How does an antibody grip a surface made largely of strands, where hydrophobic side chains sit right beside charged ones? At this site, valines, prolines and a phenylalanine lay among glutamates and lysines, so a binder had to cover nonpolar patches while accommodating their polar neighbours. The target was a PEGA domain-containing protein from Bacteroidota, possibly a single domain of it.

Target sequence: MAVLAEPTEQEVTVDGQTPQGALFVSVKNKGPNVATVNGVPMEVGEAKSYSFVGKGYKAIPYVVNGSTLKILYIL

Starting antibody Fv: VH: QVQLVQSGAEVKKPGASVKVSCKASGYTFTNYIIHWVRQAPGQGLEWMGYIYPPNGATSYHQNFKDRVTMTRDTSISTAYMELSRLRSDDTAVYYCARTSYDKETGSLKIIWGQGTTVTVSS VL: DIVMSQSPSSLSASVGDRVTITCKSSQSLLISPAFGSPLAWYQQKPGKSPKLLIYWTDDRASGVPDRFSGSGSGTDFTLTISSLQPEDFATYYCQQDHDGYTFGQGTKLEIK

In silico complex, binder last:
Amino acid sequence: MAVLAEPTEQEVTVDGQTPQGALFVSVKNKGPNVATVNGVPMEVGEAKSYSFVGKGYKAIPYVVNGSTLKILYIL
Amino acid sequence: QVQLVQSGAEVKKPGASVKVSCKASGYTFTNYIIHWVRQAPGQGLEWMGYIYPPNGATSYHQNFKDRVTMTRDTSISTAYMELSRLRSDDTAVYYCARTSYDKETGSLKIIWGQGTTVTVSS
Amino acid sequence: DIVMSQSPSSLSASVGDRVTITCKSSQSLLISPAFGSPLAWYQQKPGKSPKLLIYWTDDRASGVPDRFSGSGSGTDFTLTISSLQPEDFATYYCQQDHDGYTFGQGTKLEIK
């Protein structure tokens, strides 16, 4: 039986980190303020992704700064 | 009321530097990135870079990386863009801008400064 | 850099016309299936700062009339004005923020 990818989508409103071992991660800042993801600023309305590179990613830290982040990841 | 108010027009000679200020009001300065965009006469828009006010981190477009410095002073809610080694094709209107969130609609908009005309001529 | 190419460079149209402006990126702008492509459209009138019209391909910015709509995917994007009004004569720019921030060269929309 083939293993199928199962994306998880969630919104977060407190600081945290993505799951360790994710094969794909994308993050969008829904605002209202700037946030940071992996130590890099993300403006309101911006998104970034971490595409599959052959192995899982370390947990990716994020600081919401009063904003909502939408996160999609695939383990 | 969210506003970005820029410093006045400048006339410079080739080889000089110019420093444009952008004073923010009506919001928490450290909650938003400030972008700088310029437009030469009759030309399109050109993104120059941004500054992240909490720690002063910057991201510059490759074309300006070796001549531009963006700074801020959080105590007076002001961002600065300095362009060095000016040449005639740096003649342009320079804008600061930030993204804004409209609570009523849940939609984005951009707040722009009024623009600063910099003229570089010999 | 991701290069943004707009078409046409200029066009003439009459009040009430439906107009379309296209924008093509040198590489895909897709972030993920959940988020789509961060492609924006701006309107600029002479002597004025630009105004955001559309972001994320098809989301209208605050205060923008619903006659403005965006569409597209991957590398090919379109701004549509469904019924042109006198105040819509302006220059229009697309912009990507997938990697860096780059603008198209502009499309000037003139009254016929």

All the interfaces we will discuss were modelled, and the effects on binding were predicted from them, not measured. Numbering runs sequentially along each chain. Antibody residues carry the label VH or VL, and unlabelled residues belong to the target.

At the start, VH lay against Pro32 to Val34 and Pro41 to Val44, while VL covered Phe24 to Lys28 and Gly45 to Ser49. Each candidate was made from, and compared with, the best design so far, which I will call the template.

## Candidate 1

The combination of VH Y32F, R98S and Y101R with VL Y101F was predicted to be severely damaging. In the template, VH Tyr32 and VH Tyr101 both rested on Pro32, the former also hydrogen-bonding to its backbone, and VL Tyr101 bonded to Glu46. VH Arg98 had no consistent contact. Removing hydroxyls may have hurt, but the candidate could not be placed reliably, so the cause stayed open.

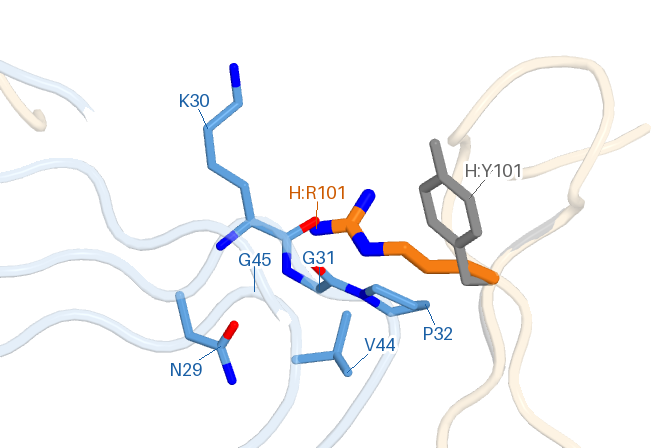
VH Y101R laid onto the template's pose, with the old side chain gray, the new one orange and target residues, including Lys30, Pro32 and Val44, blue. Dashes in these pictures mark polar contacts in a single prediction; the description keeps to bonds found in a majority of the models.

## Candidate 2

VL I31L was predicted to be tolerated, with no real change, and the template stayed. Like isoleucine, leucine lay against Ala47 and Lys48 and made a backbone hydrogen bond to Ser49, which it now packed against too. Nearby, VL Pro33 took over the Phe24 contact from VL Ser32. The two hydrophobic isomers apparently did much the same job.

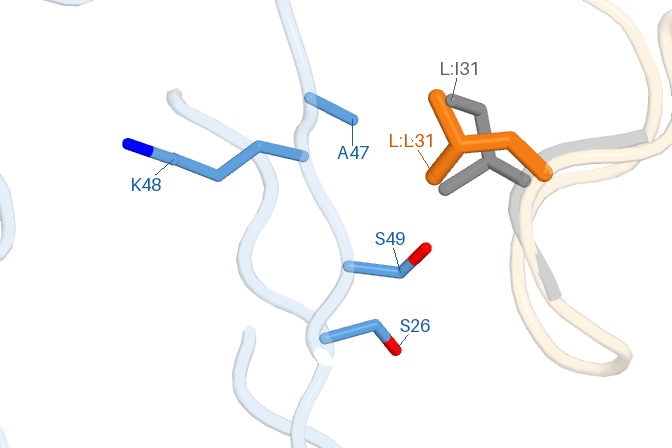
VL I31L beside the target's Ala47, Lys48 and Ser49.

## Candidate 3

Next came VL S32V, which was predicted to be damaging. The serine had touched Phe24 and hydrogen-bonded to Ser26. A wholly nonpolar side chain may suit this spot poorly, although no dependable model of the new interface emerged.

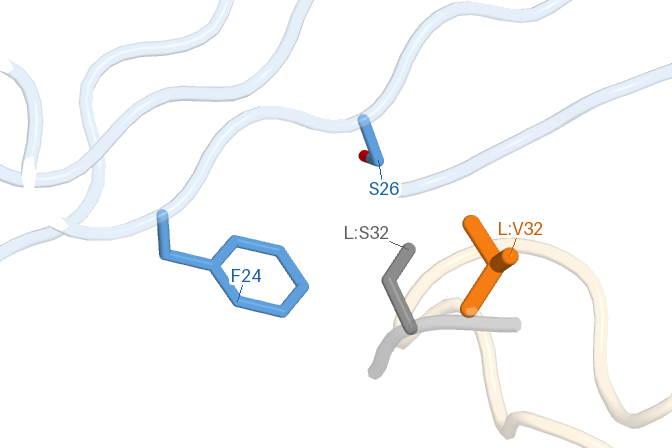
VL S32V with the target's Phe24 and Ser26.

## Candidate 4

Pairing VH A57Y with VL S32T was predicted to be advantageous, and this became the template. Where alanine had made no lasting contact, VH Tyr57 reached Val40 and Pro41, a nonpolar surface well suited to an aromatic ring. VL Thr32 stayed against Phe24 but lost the Ser26 bond. Elsewhere, VH Tyr32 gained a hydrogen bond to Asn33, while some packing on Thr36, Pro41 and Lys48 dropped away. The ring was a plausible source of the gain, but this pair alone could not establish that.

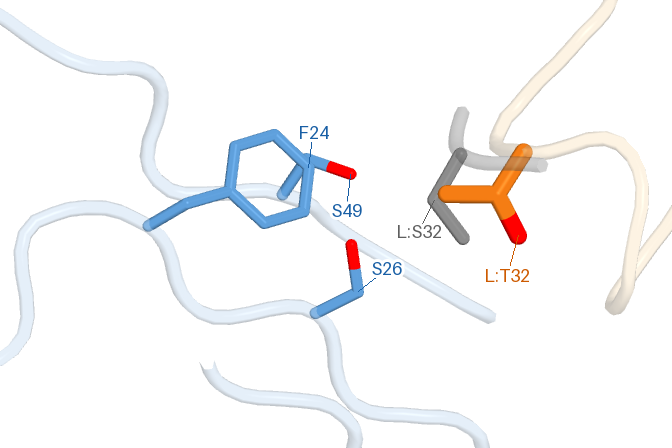
VL S32T near the target's Phe24, Ser26 and Ser49.

## Candidate 5

On its own, VH Y101K was predicted to be strongly advantageous, and it was carried forward. Lysine preserved the tyrosine's contact with Pro32 and added a hydrogen bond to the backbone of Lys30. VL Ile31 also regained Lys48. Lysine's flexible carbon chain probably let it lie along the proline while delivering its amine to a backbone carbonyl.

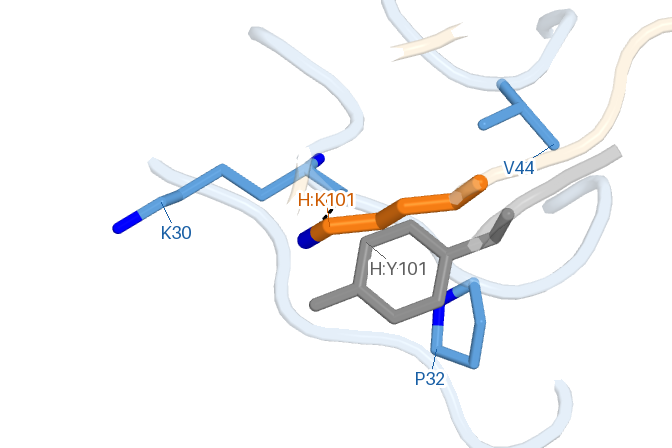
VH Y101K among the target's Lys30, Pro32 and Val44.

## Candidate 6

VH Y57V was predicted to be severely damaging. The tyrosine had covered Val40 and Pro41, whereas valine made no consistent contact. Hydrophobicity alone seemed insufficient: valine, like the original alanine, was presumably too short to reach the patch.

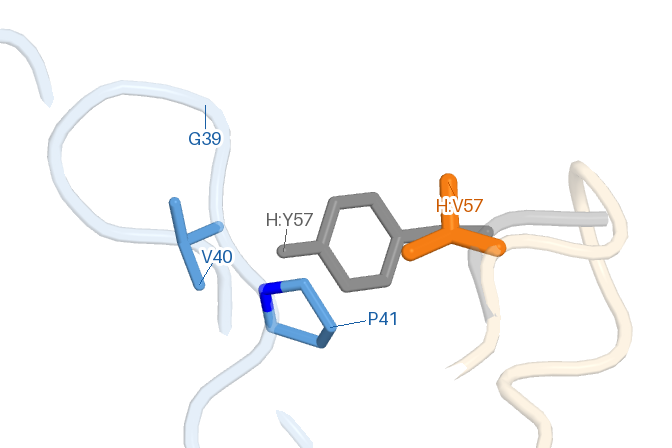
VH Y57V opposite the target's Gly39, Val40 and Pro41.

## Candidate 7

Together, VH Y50E and T99Q with VL I31V and T32S were predicted to be highly damaging. VH Tyr50 had only grazed Pro41, but glutamate there put a negative charge close to Glu43. The rest looked milder. VH Gln99 kept a hydrogen bond to Glu43 and added one to the Val44 backbone, VL Val31 retained its packing, and VL Ser32 recovered the Ser26 bond, although VL Phe35 lost Ala47. Charge repulsion was the likeliest explanation, though it was never tested alone.

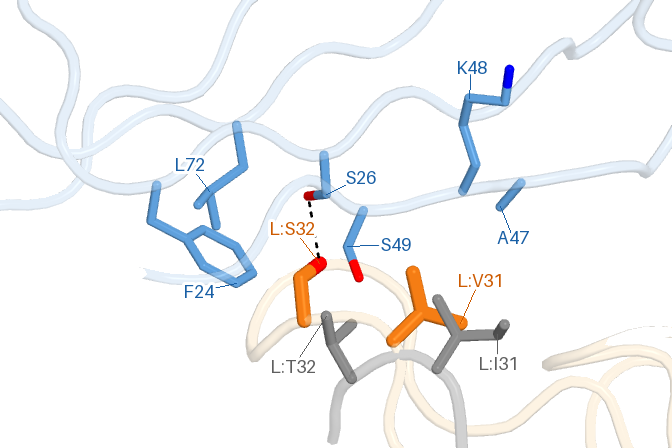
VL I31V and T32S with the target's Phe24, Ser26, Ala47 and Lys48.

## Candidate 8

This candidate carried VH Y32S and L108I plus VL I31D and W56Q, and was predicted to be severely damaging. VL Trp56 had lain against Lys28 and Ala47 and bonded to the Gly45 backbone, but glutamine merely brushed them. VL Asp31 gave up Ala47 and Lys48, and VH Ser32 lost the tyrosine's bonds to Pro32 and Asn33. Closer packing of VH Ile108 on Val44 and Gly45 apparently could not offset losses across both chains.

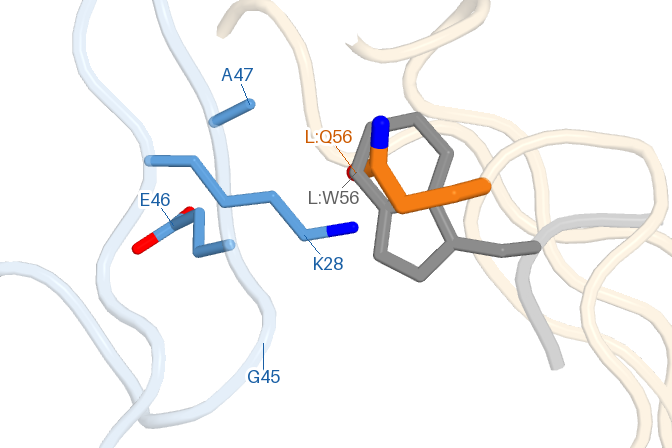
VL W56Q beside the target's Lys28, Gly45, Glu46 and Ala47.

## Candidate 9

The single mutation VL Y101K was predicted to be damaging. In this template the tyrosine only skimmed Glu43 and Glu46, and lysine formed a salt bridge with Glu43. VH gained some packing on Glu43 and Val44, but VH Tyr32 lost both its Pro32 backbone bond and its Val44 contact, and VL Ile31 lost Lys48. The salt bridge perhaps failed to repay those losses and the cost of stripping water from the charges.

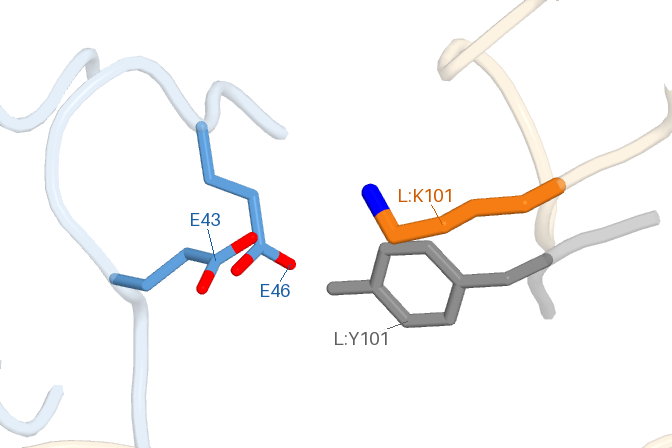
VL Y101K with the target's Glu43 and Glu46.

## Candidate 10

Combining VH K101Y with VL T32N was predicted to be damaging. The restored tyrosine touched Pro32 but lacked the bond to the Lys30 backbone. VL Asn32 kept Phe24 and bonded to Ser26. Given candidate 5, losing the lysine was the probable cause, while the asparagine's own effect remained unclear.

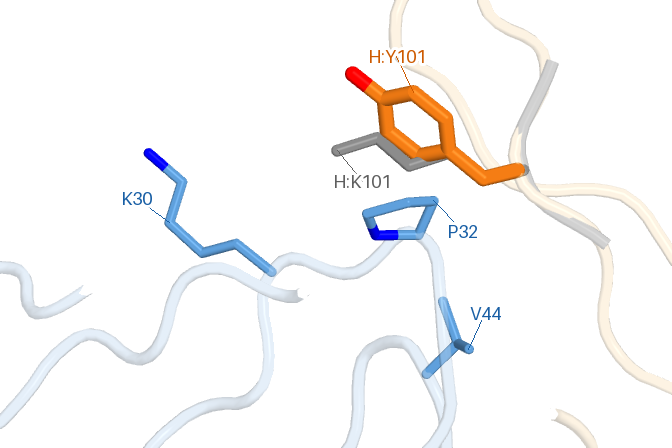
VH K101Y near the target's Lys30, Pro32 and Val44.

## Candidate 11

VH Y52V and VL F35N were jointly predicted to be very damaging. VH Tyr52 had covered Val34 and Pro41, and VL Phe35 had spanned Ser26, Val27, Lys28, Ala47 and Lys70. The candidate had no reliable placement. Smaller side chains probably could not replace those broad rings, but the blame could not be divided.

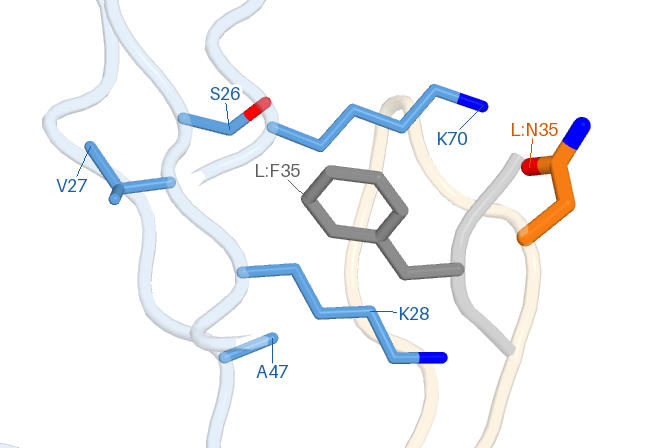
VL F35N laid onto the template's pose, with the target's Ser26, Val27, Lys28, Ala47 and Lys70.

## Candidate 12

The set of VH Y32H, P54G and T99V with VL P38A was predicted to be advantageous, and it became the template. VH His32 kept the Asn33 hydrogen bond but shed the tyrosine's other contacts. VH Val99 rested against Glu43, whereas threonine had bonded to it and touched Val44. Neither proline position engaged the target consistently, before or after. The contacts did not explain this gain; replacing the prolines may have let the loops settle differently.

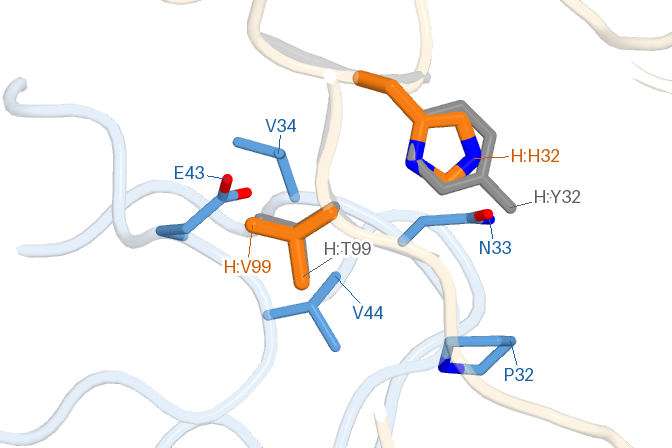
VH Y32H and T99V with the target's Pro32, Asn33, Glu43 and Val44.

## Candidate 13

With VH H32A and VL F35K, the change was predicted to be severely damaging. Alanine removed the side chain that bonded to Asn33, and lysine replaced a ring lying between Lys28 and Lys70. Lost packing and repulsion were both plausible, but there was no trustworthy pose to confirm either.

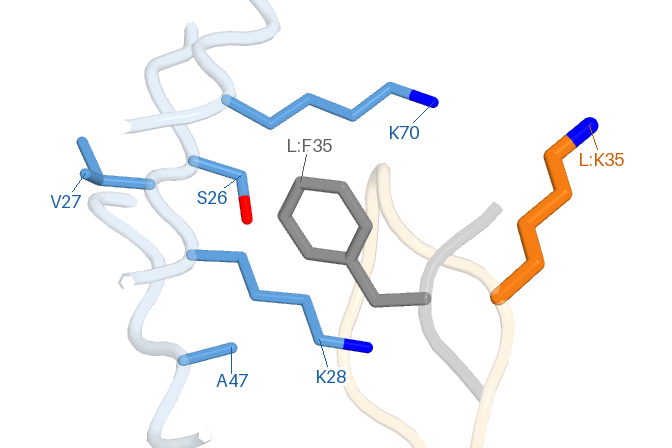
VL F35K laid onto the template's pose, near the target's Ser26, Lys28 and Lys70.

## Candidate 14

Here VH Y57D and K101Y joined VL T32S and S37N, a combination predicted to be highly damaging. VH Asp57 only grazed Gly39 and Pro41, VH Tyr101 traded the Lys30 bond for Pro32 packing, and VH His32 lost Asn33. VL Ser32 regained Ser26, while VL position 37 stayed out of steady contact. The losses at VH 57 and 101 echoed candidates 6 and 10 and probably dominated.

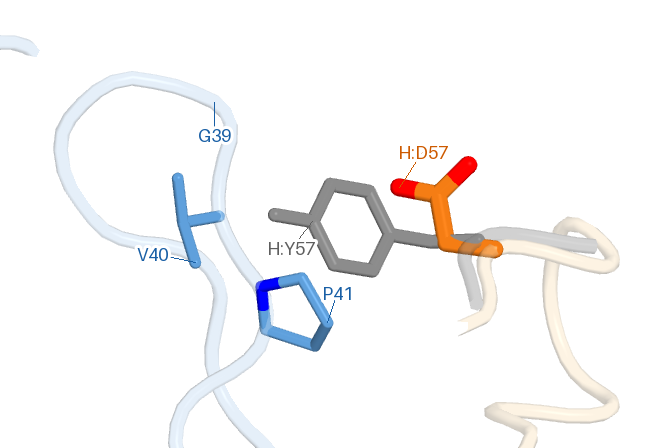
VH Y57D opposite the target's Gly39, Val40 and Pro41.

## Candidate 15

VH V99Y with VL T32S was predicted to be tolerated but essentially neutral, so the template was retained. Tyrosine leaned on Glu43 as valine had. Serine kept Phe24 and bonded to Ser26, and VL Ile31 regained its backbone bond to Ser49. Either these extra hydrogen bonds were worth little, or the mutations offset each other.

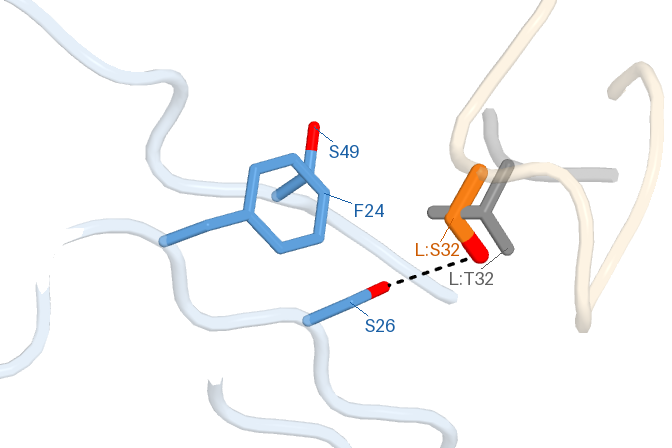
VL T32S beside the target's Phe24, Ser26 and Ser49.

## Candidate 16

Introducing VH N31T, I33Y and V99K with VL F35D was predicted to be severely damaging. Several new contacts looked attractive. VH Tyr33 added hydrogen bonds to Glu46 and the Pro41 backbone, VH Lys99 formed a salt bridge with Glu43, and VL Asp35 formed another with Lys70. However, VH Thr31 lost the Asn65 bond, VH His32 switched from Asn33 to the Pro32 backbone, and the broad packing at VL 35 shrank to Lys28. New charge pairs, it seemed, could not make up for what was removed.

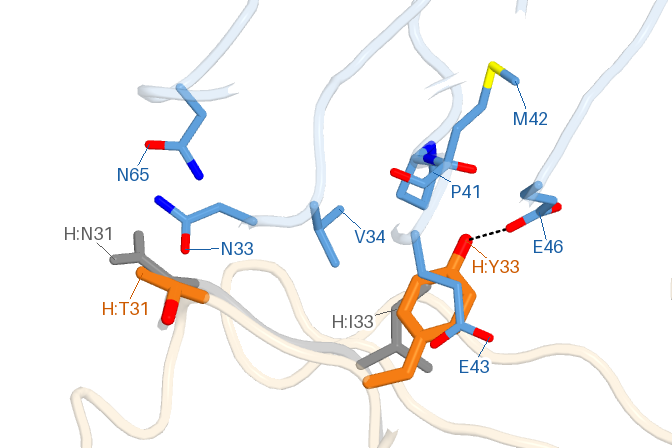
VH I33Y and N31T among the target's Asn33, Val34, Pro41, Glu43, Glu46 and Asn65.

## What this target wanted

The best design was candidate 12, predicted to bind far better than the start. It carried VH Y32H, P54G, A57Y, T99V and Y101K, with VL S32T and P38A, and its interface was modelled with confidence.

Final sequence: VH: QVQLVQSGAEVKKPGASVKVSCKASGYTFTNHIIHWVRQAPGQGLEWMGYIYPGNGYTSYHQNFKDRVTMTRDTSISTAYMELSRLRSDDTAVYYCARVSKDKETGSLKIIWGQGTTVTVSS VL: DIVMSQSPSSLSASVGDRVTITCKSSQSLLITPAFGSALAWYQQKPGKSPKLLIYWTDDRASGVPDRFSGSGSGTDFTLTISSLQPEDFATYYCQQDHDGYTFGQGTKLEIK

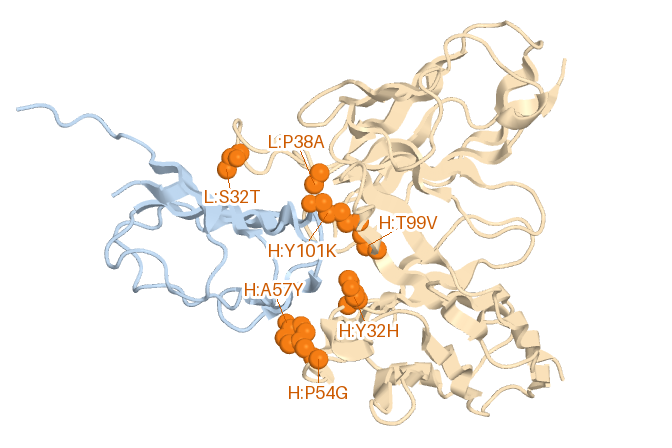
The whole final complex, with the target pale blue, the antibody pale orange and side chains that differ from the start as orange spheres.

The predictions most clearly favored two residues, each tested by a single mutation: a tyrosine at VH 57 to reach Val40 and Pro41, and a lysine at VH 101 to bond to the Lys30 backbone. On evidence from grouped mutations only, they also favored keeping the aromatic VH Tyr52, VL Phe35 and VL Trp56, along with hydrogen-bonding side chains at VH 31 and 32, facing Asn65 and Asn33.

They accepted isoleucine or leucine at VL 31, against Ala47 and Lys48, and a small hydroxyl-bearing residue at VL 32, beside Phe24. In the best model, Glu43 and Glu46 were met by hydrogen bonds from VH His35 and VL Tyr101. The predictions argued against shrinking the contact rings to small side chains, placing like charge near Glu43 or the target's lysines, and trading established packing for a salt bridge.